User: The target is the SGNH hydrolase-type esterase domain-containing protein from Domibacillus aminovorans.

Target sequence: MYPLHYLALGDSLTVGVGVPTFDPGFVEHYVCLSKQTLKKCIQYKKYARSGATTGDVLNMLHSPIVTEYVKHADVITITAGGNDLLNAAKIFMQTGNEKIISNVLEQSQNNYSSIMKRIHHMDKQKDFII

Starting minibinder: MPPAAALPLFVIYVKGSSNPELRDYVRELRKRNSDLLPKYIDILRRIFRSLEDYLRAAESSDHKPKAERLTEIRKEFFGD

Reply: Every structure here, like every gain, loss or lack of change, is computed rather than measured.

User: What does Y54F/L70I do to the starting binder?

Reply: The modelled interaction gets much weaker. Binder Tyr54 and Leu70, on separate helices, both rest against target Met93, and Leu70 also meets Phe92. The substitutions remove a hydroxyl and move a branch point, but the variant has no reliable placement, so the cause is unclear. The starting design remains the reference.

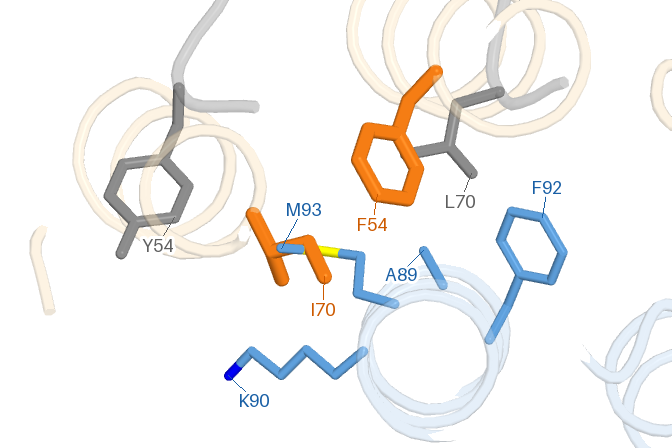
Y54F/L70I laid onto the earlier pose near target Phe92 and Met93, with old side chains gray, new ones orange and target residues blue. Only one of the repeated predictions is pictured each time, with dashes for its possible hydrogen bonds; only those that persist from model to model count as bonds in the text.

User: How about A6G/Y25F/Y40I/R69I?

Reply: A large predicted loss. In the reference, binder Tyr25 hydrogen-bonds to target Ser34, Tyr40 to Asp11 and the Gly82 backbone, and Arg69 forms a salt bridge with Glu98. The new side chains cannot make these polar links, which may matter more than trimming the peripheral Ala6. No dependable pose emerges to check this.

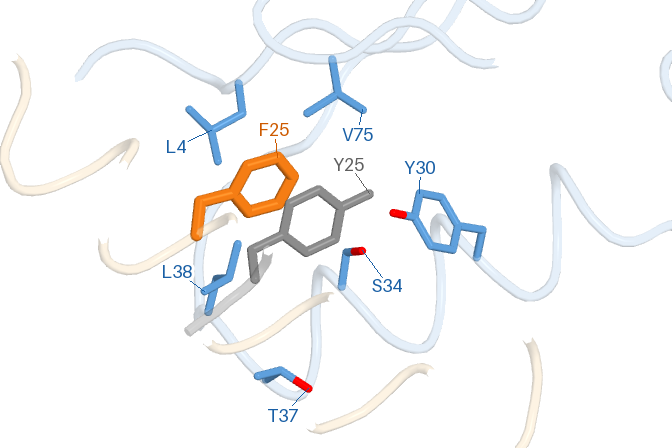
Y25F near target Ser34, Leu38 and Val75.

User: And D24L/L44F/F48S/K66D?

Reply: The modelled interaction weakens. Binder Leu24 reaches target Leu38, and Phe44 lies against Leu13 instead of Gly82. However, Ser48 gives up phenylalanine's contact with target Leu85 and Ala89, while Asp66 loses lysine's hold on Phe92 and Met93. Short polar side chains probably serve that hydrophobic helix poorly.

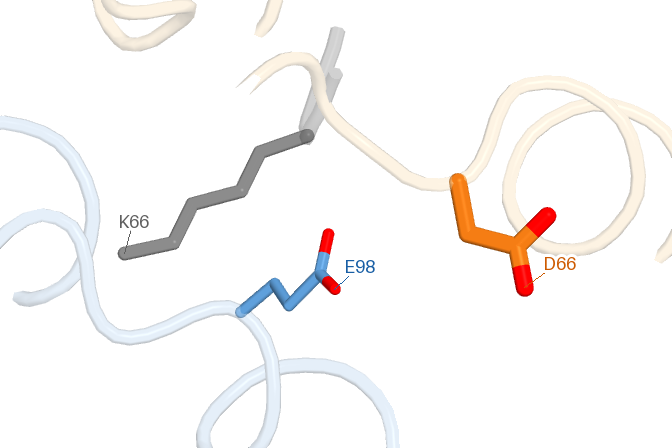
K66D near target Glu98, with the old binder laid onto the new pose.

User: What happens with L9Y/I12T/Y40F/L70Q?

Reply: The predicted loss is large, and the binder's position becomes uncertain. In the reference, its Leu9 and Ile12 belong to a strand paired with the target's backbone. Thr12 and Gln70 put polar groups where hydrophobic ones met target Thr77, Phe92 and Met93, and Phe40 lacks tyrosine's hydrogen-bonding hydroxyl. Any of these could contribute.

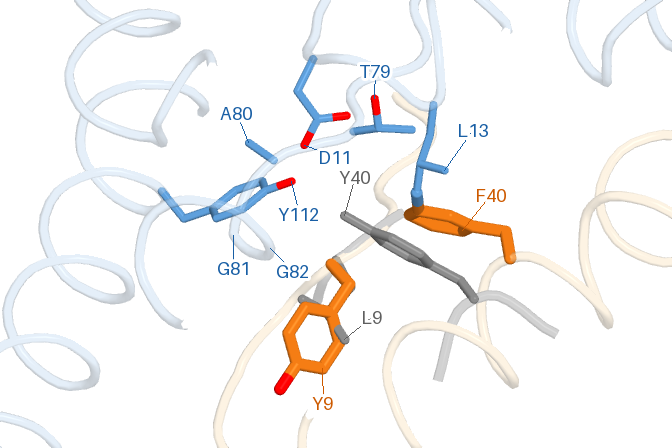
L9Y/Y40F near target Asp11, Leu13, Ala80 and Gly82.

User: What about L9Y/Y54M?

Reply: This variant has a weaker modelled interaction. Binder Tyr9 keeps leucine's backbone hydrogen bond to target Ala80 and its contact with Gly81, so the ring adds no evident partner. Met54 only grazes target Met93, and binder Lys15 loses a hydrogen bond to the Ala73 backbone.

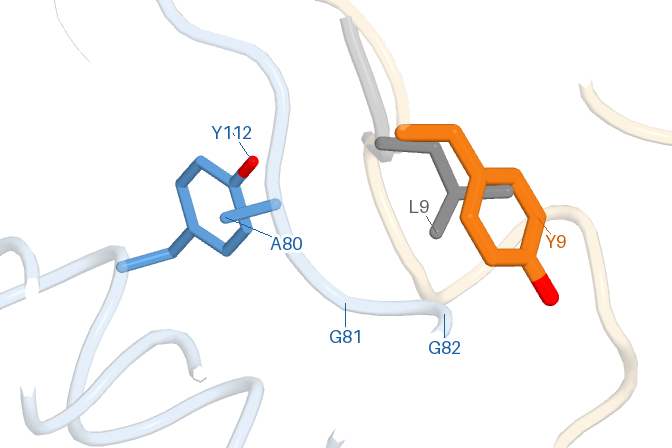
L9Y near target Ala80, Gly81 and Tyr112.

User: How does Y25F/K66N fare?

Reply: It brings a large predicted loss. Binder Phe25 cannot hydrogen-bond to target Ser34, and Asn66 may be too short to lie along Phe92 and reach the Met93 backbone as lysine does. Both explanations are tentative because the complex is not modelled with confidence.

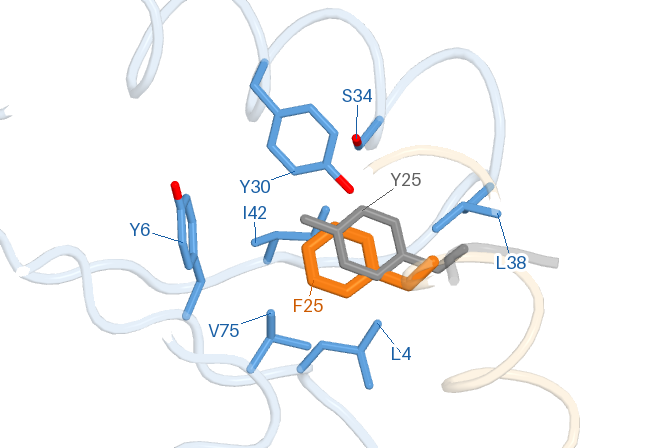
Y25F near target Tyr30, Ser34 and Leu38.

User: And E28D/I73V?

Reply: The modelled interaction gets weaker, with no trustworthy pose. Each substitution removes a carbon from a helical side chain that touches the target: binder Glu28 at Leu33, and Ile73 at Ile101. Reduced reach is a plausible cause.

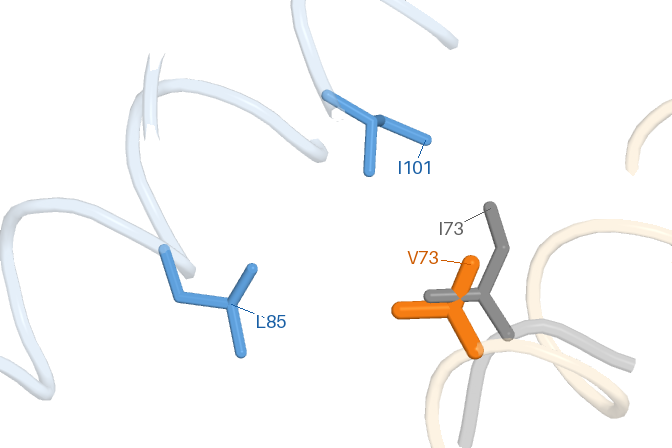
I73V near target Leu85 and Ile101.

User: What comes of L7A/I12V/L29F/Y40R?

Reply: A much weaker modelled interaction. The variant shrinks binder Leu7 and Ile12, which meet target Leu105 and Thr77, and enlarges Leu29 beside Tyr30. It also puts a flexible, charged arginine where binder Tyr40 sits against target Leu13. The placement is too uncertain to separate these effects.

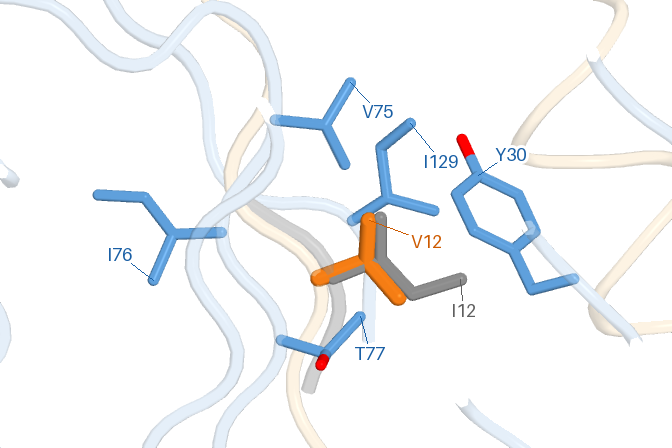
I12V near target Thr77 and Ile129.

User: What does L9H/V11E/K66R/F77L do?

Reply: It gives a large predicted gain and becomes the reference. Binder His9 and Glu11 keep the strand's backbone hydrogen bonds to target Ala80 and Ile78. His9 adds contact with Tyr112, while Glu11 retains that neighbor but loses valine's contact with Met116.

On the second helix, binder Arg66 hydrogen-bonds to the backbone of target Gln94 as well as Met93, and extends to Thr95 and Gly96. Its broad, positive tip plausibly suits the exposed carbonyls at this helix end. Binder Leu77 keeps target Leu105 and adds Leu85. The credit belongs to the combination.

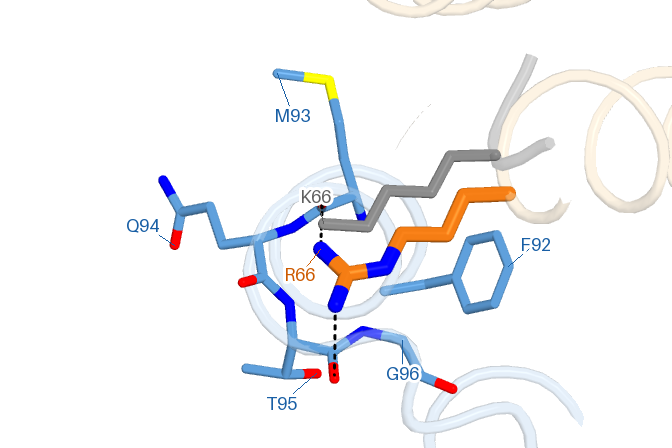
K66R near target Phe92, Met93, Gln94, Thr95 and Gly96.

User: On that reference, how about I12H/Y25D?

Reply: The modelled interaction becomes far weaker. Binder His12 gains a hydrogen bond to target Tyr30, and Asp25 forms a salt bridge with Lys40. But of the patch that Tyr25 covered, including target Tyr30, Leu33, Leu38 and Ile42, aspartate keeps only Leu38. The new polar links apparently do not make up for that burial.

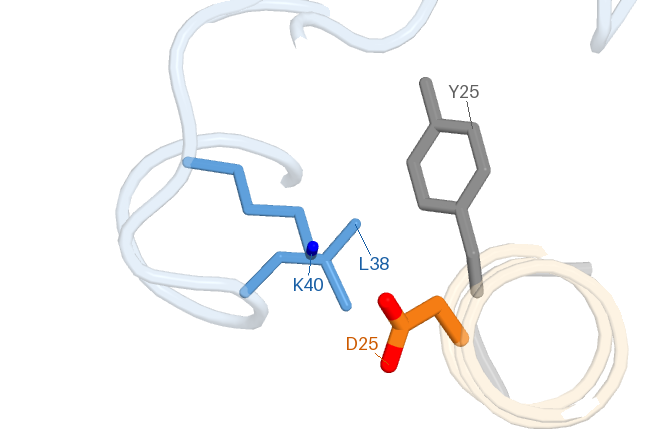
Y25D near target Leu38 and Lys40, with the old binder laid onto the new pose.

User: And Y13N/N33F/R46L/R69Y?

Reply: The result is a predicted loss. Binder Asn13 preserves backbone pairing with target Ile76 but loses the ring's contact with Met116 and Ile119 and its hydrogen bond to Asp123. Phe33 trades hydrogen bonding with target Tyr30 for contacts around Leu13 and Thr79. Tyr69 gains Ile101 but forfeits the Glu98 salt bridge, and Leu46 finds no lasting partner. The added hydrophobic contact seems insufficient compensation.

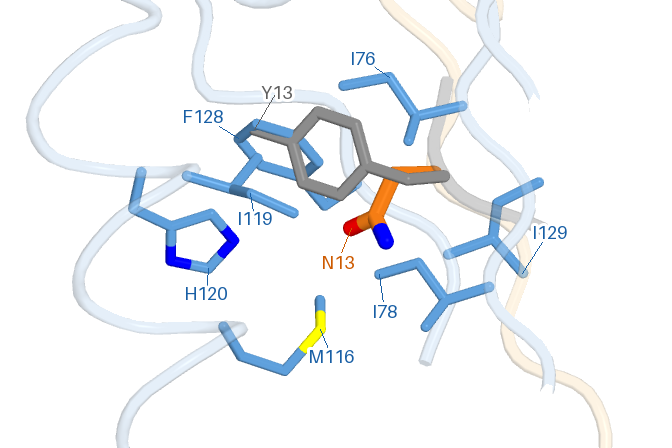
Y13N near target Ile76, Met116, Ile119 and His120.

User: What about L51M/Y54E?

Reply: The modelled interaction gets stronger, and both substitutions carry forward into the reference. Binder Leu51 met only target Met93, whereas the longer, flexible Met51 also reaches Ala89 and Lys90. Glu54 still touches Met93, so that contact does not require a ring. Broader coverage of this helix may explain the gain, though neither substitution is tested alone.

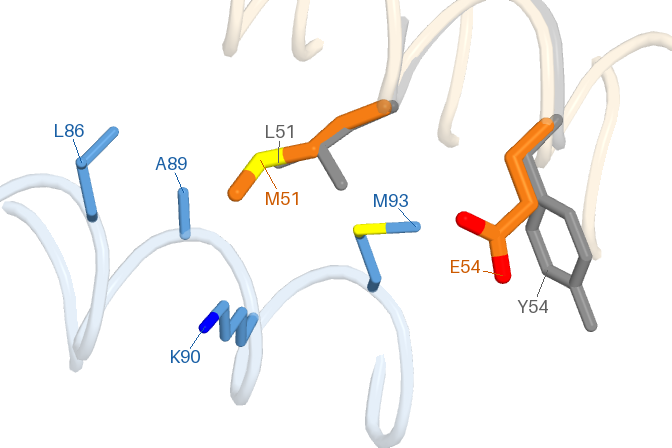
L51M/Y54E near target Ala89, Lys90 and Met93.

User: How does Y25L/E28Q compare?

Reply: It shows a predicted loss. Binder Leu25 only skims the surface that tyrosine covered and drops the hydrogen bond to the backbone of target Tyr30. Gln28 moves against Tyr30, but binder Asn33 stops hydrogen-bonding to it. Hydrophobicity alone appears insufficient at position 25.

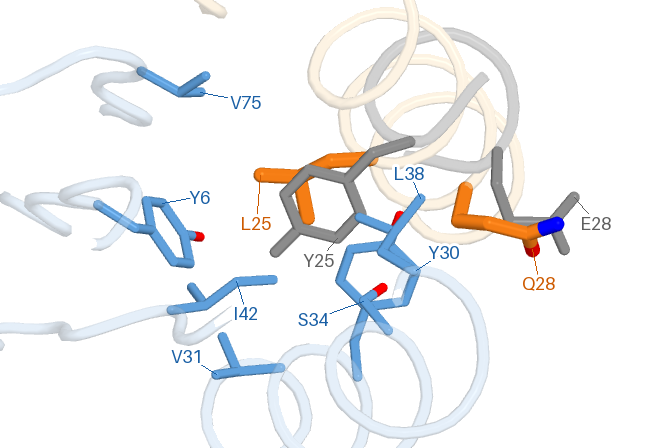
Y25L/E28Q near target Tyr30, Ser34 and Val75.

User: What happens with Y25T/L44E/L55P/F78M?

Reply: The predicted loss is large, and the binder shifts. Its Thr25 meets target Leu4 and Leu38 but leaves most of tyrosine's patch. Glu44 loses target Leu86, Pro55 loses Met93, and Met78 only brushes Leu85. Several hydrophobic contacts thus fade together, and proline may also distort the binder's helix.

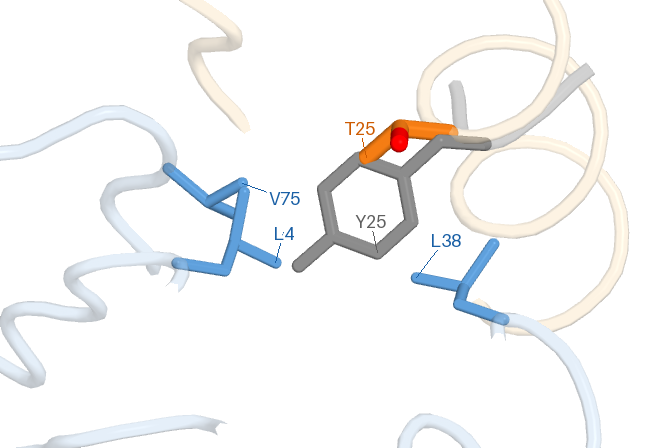
Y25T near target Leu4, Leu38 and Val75, with the old binder laid onto the new pose.

User: And K15E/Y25D/V26M/Y40W?

Reply: The modelled interaction weakens greatly. Binder Glu15 removes a like-charge pairing with target Lys126, but loses hydrogen bonds to Lys71 and Asp74 and brings negative charge to an acidic area. Asp25 keeps only target Leu38, although Met26 gains contact with Leu38 and Val75. Trp40 still meets Leu13 but lacks tyrosine's bonds to Asp11 and Gly82. Together, these lost links probably outweigh the additions.

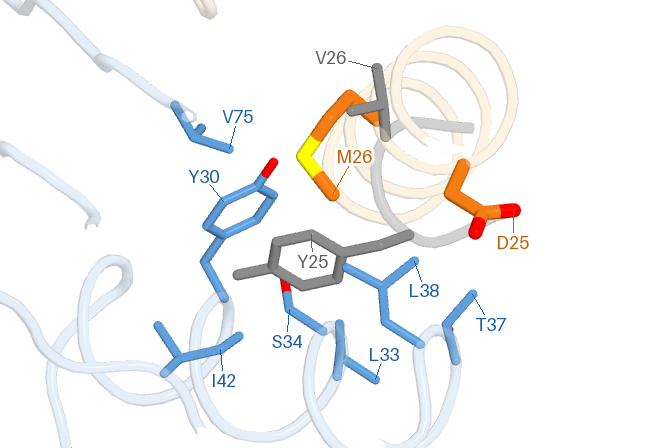
Y25D/V26M near target Tyr30, Leu38 and Val75.

User: What does R32E/L44V do?

Reply: It produces a predicted loss. Binder Glu32 keeps target Tyr30 and Leu33 and adds a hydrogen bond to His29. The shorter Val44 retains Leu86 but loses Gly82. Elsewhere, binder Tyr13 loses its hydrogen bonds to target His120 and Asp123, which may matter, although the local contacts do not explain why they break.

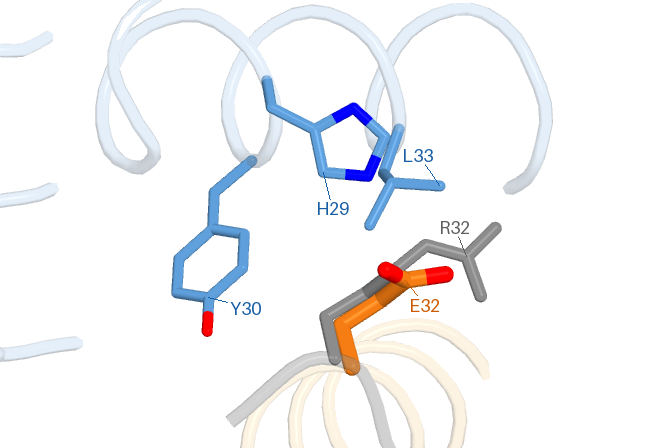
R32E near target His29, Tyr30 and Leu33.

User: How about L7A/V14A/N33H/L44A?

Reply: The modelled interaction is weaker. Binder Ala7 gives up target Leu85, Leu105 and Ser108, and Ala44 gives up Gly82 and Leu86, probably because a methyl group cannot span those gaps. Ala14 gains a backbone hydrogen bond to target Ile129 and His33 keeps a bond to Tyr30, but binder Tyr13 again loses its polar links.

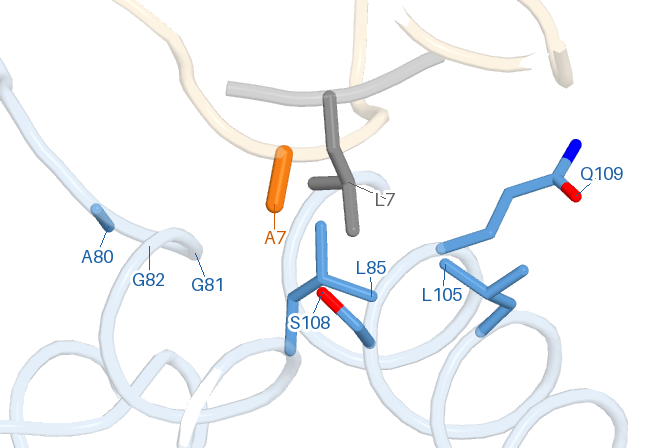
L7A near target Leu85, Leu105 and Ser108.

User: Which design is best overall, and what does this target want?

Reply: The best carries L9H/V11E/L51M/Y54E/K66R/F77L, with a confidently modelled interface and a large predicted gain over the start.

Final sequence: MPPAAALPHFEIYVKGSSNPELRDYVRELRKRNSDLLPKYIDILRRIFRSMEDELRAAESSDHKPRAERLTEIRKELFGD

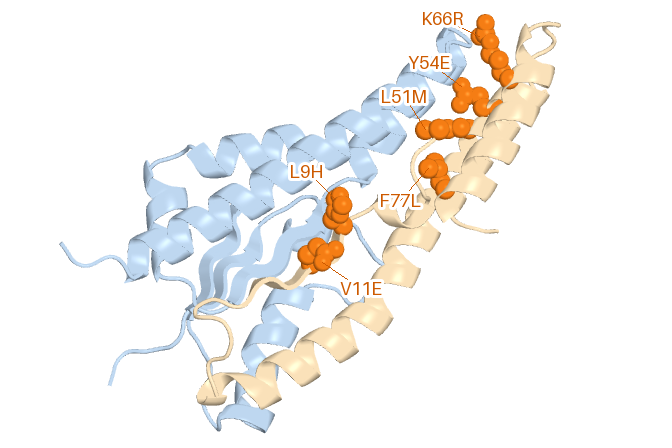
The whole final complex, with the target pale blue, the binder pale orange and side chains that differ from the start as orange spheres.

Every variant combines substitutions, so preferences at single positions are inferences. The predictions favor a binder strand whose positions 9, 11 and 13 pair with the backbone of target Ala80, Ile78 and Ile76. Polar side chains fit at 9 and 11, and Lys15 adds hydrogen bonds just beyond the strand.

They also favor binder tyrosines that combine burial with hydrogen bonding: Tyr13 by target Met116, His120 and Asp123, Tyr25 across the Tyr30 to Ile42 surface, and Tyr40 by Asp11, Leu13 and Gly82. Every variant replacing one of them shows a predicted loss.

Along the target's Leu85 to Met93 stretch, the predictions favor substantial hydrophobic side chains: binder Leu7, Leu44, Phe48, Met51, Leu55, Leu70, Leu77 and Phe78. Long, positive ones suit the far end, with binder Arg66 reaching backbone carbonyls and Arg69 pairing with target Glu98.

The changes to avoid, by these predictions, are shrinking those hydrophobic side chains, putting a short polar residue at binder position 66, and trading a well-buried tyrosine for an isolated salt bridge.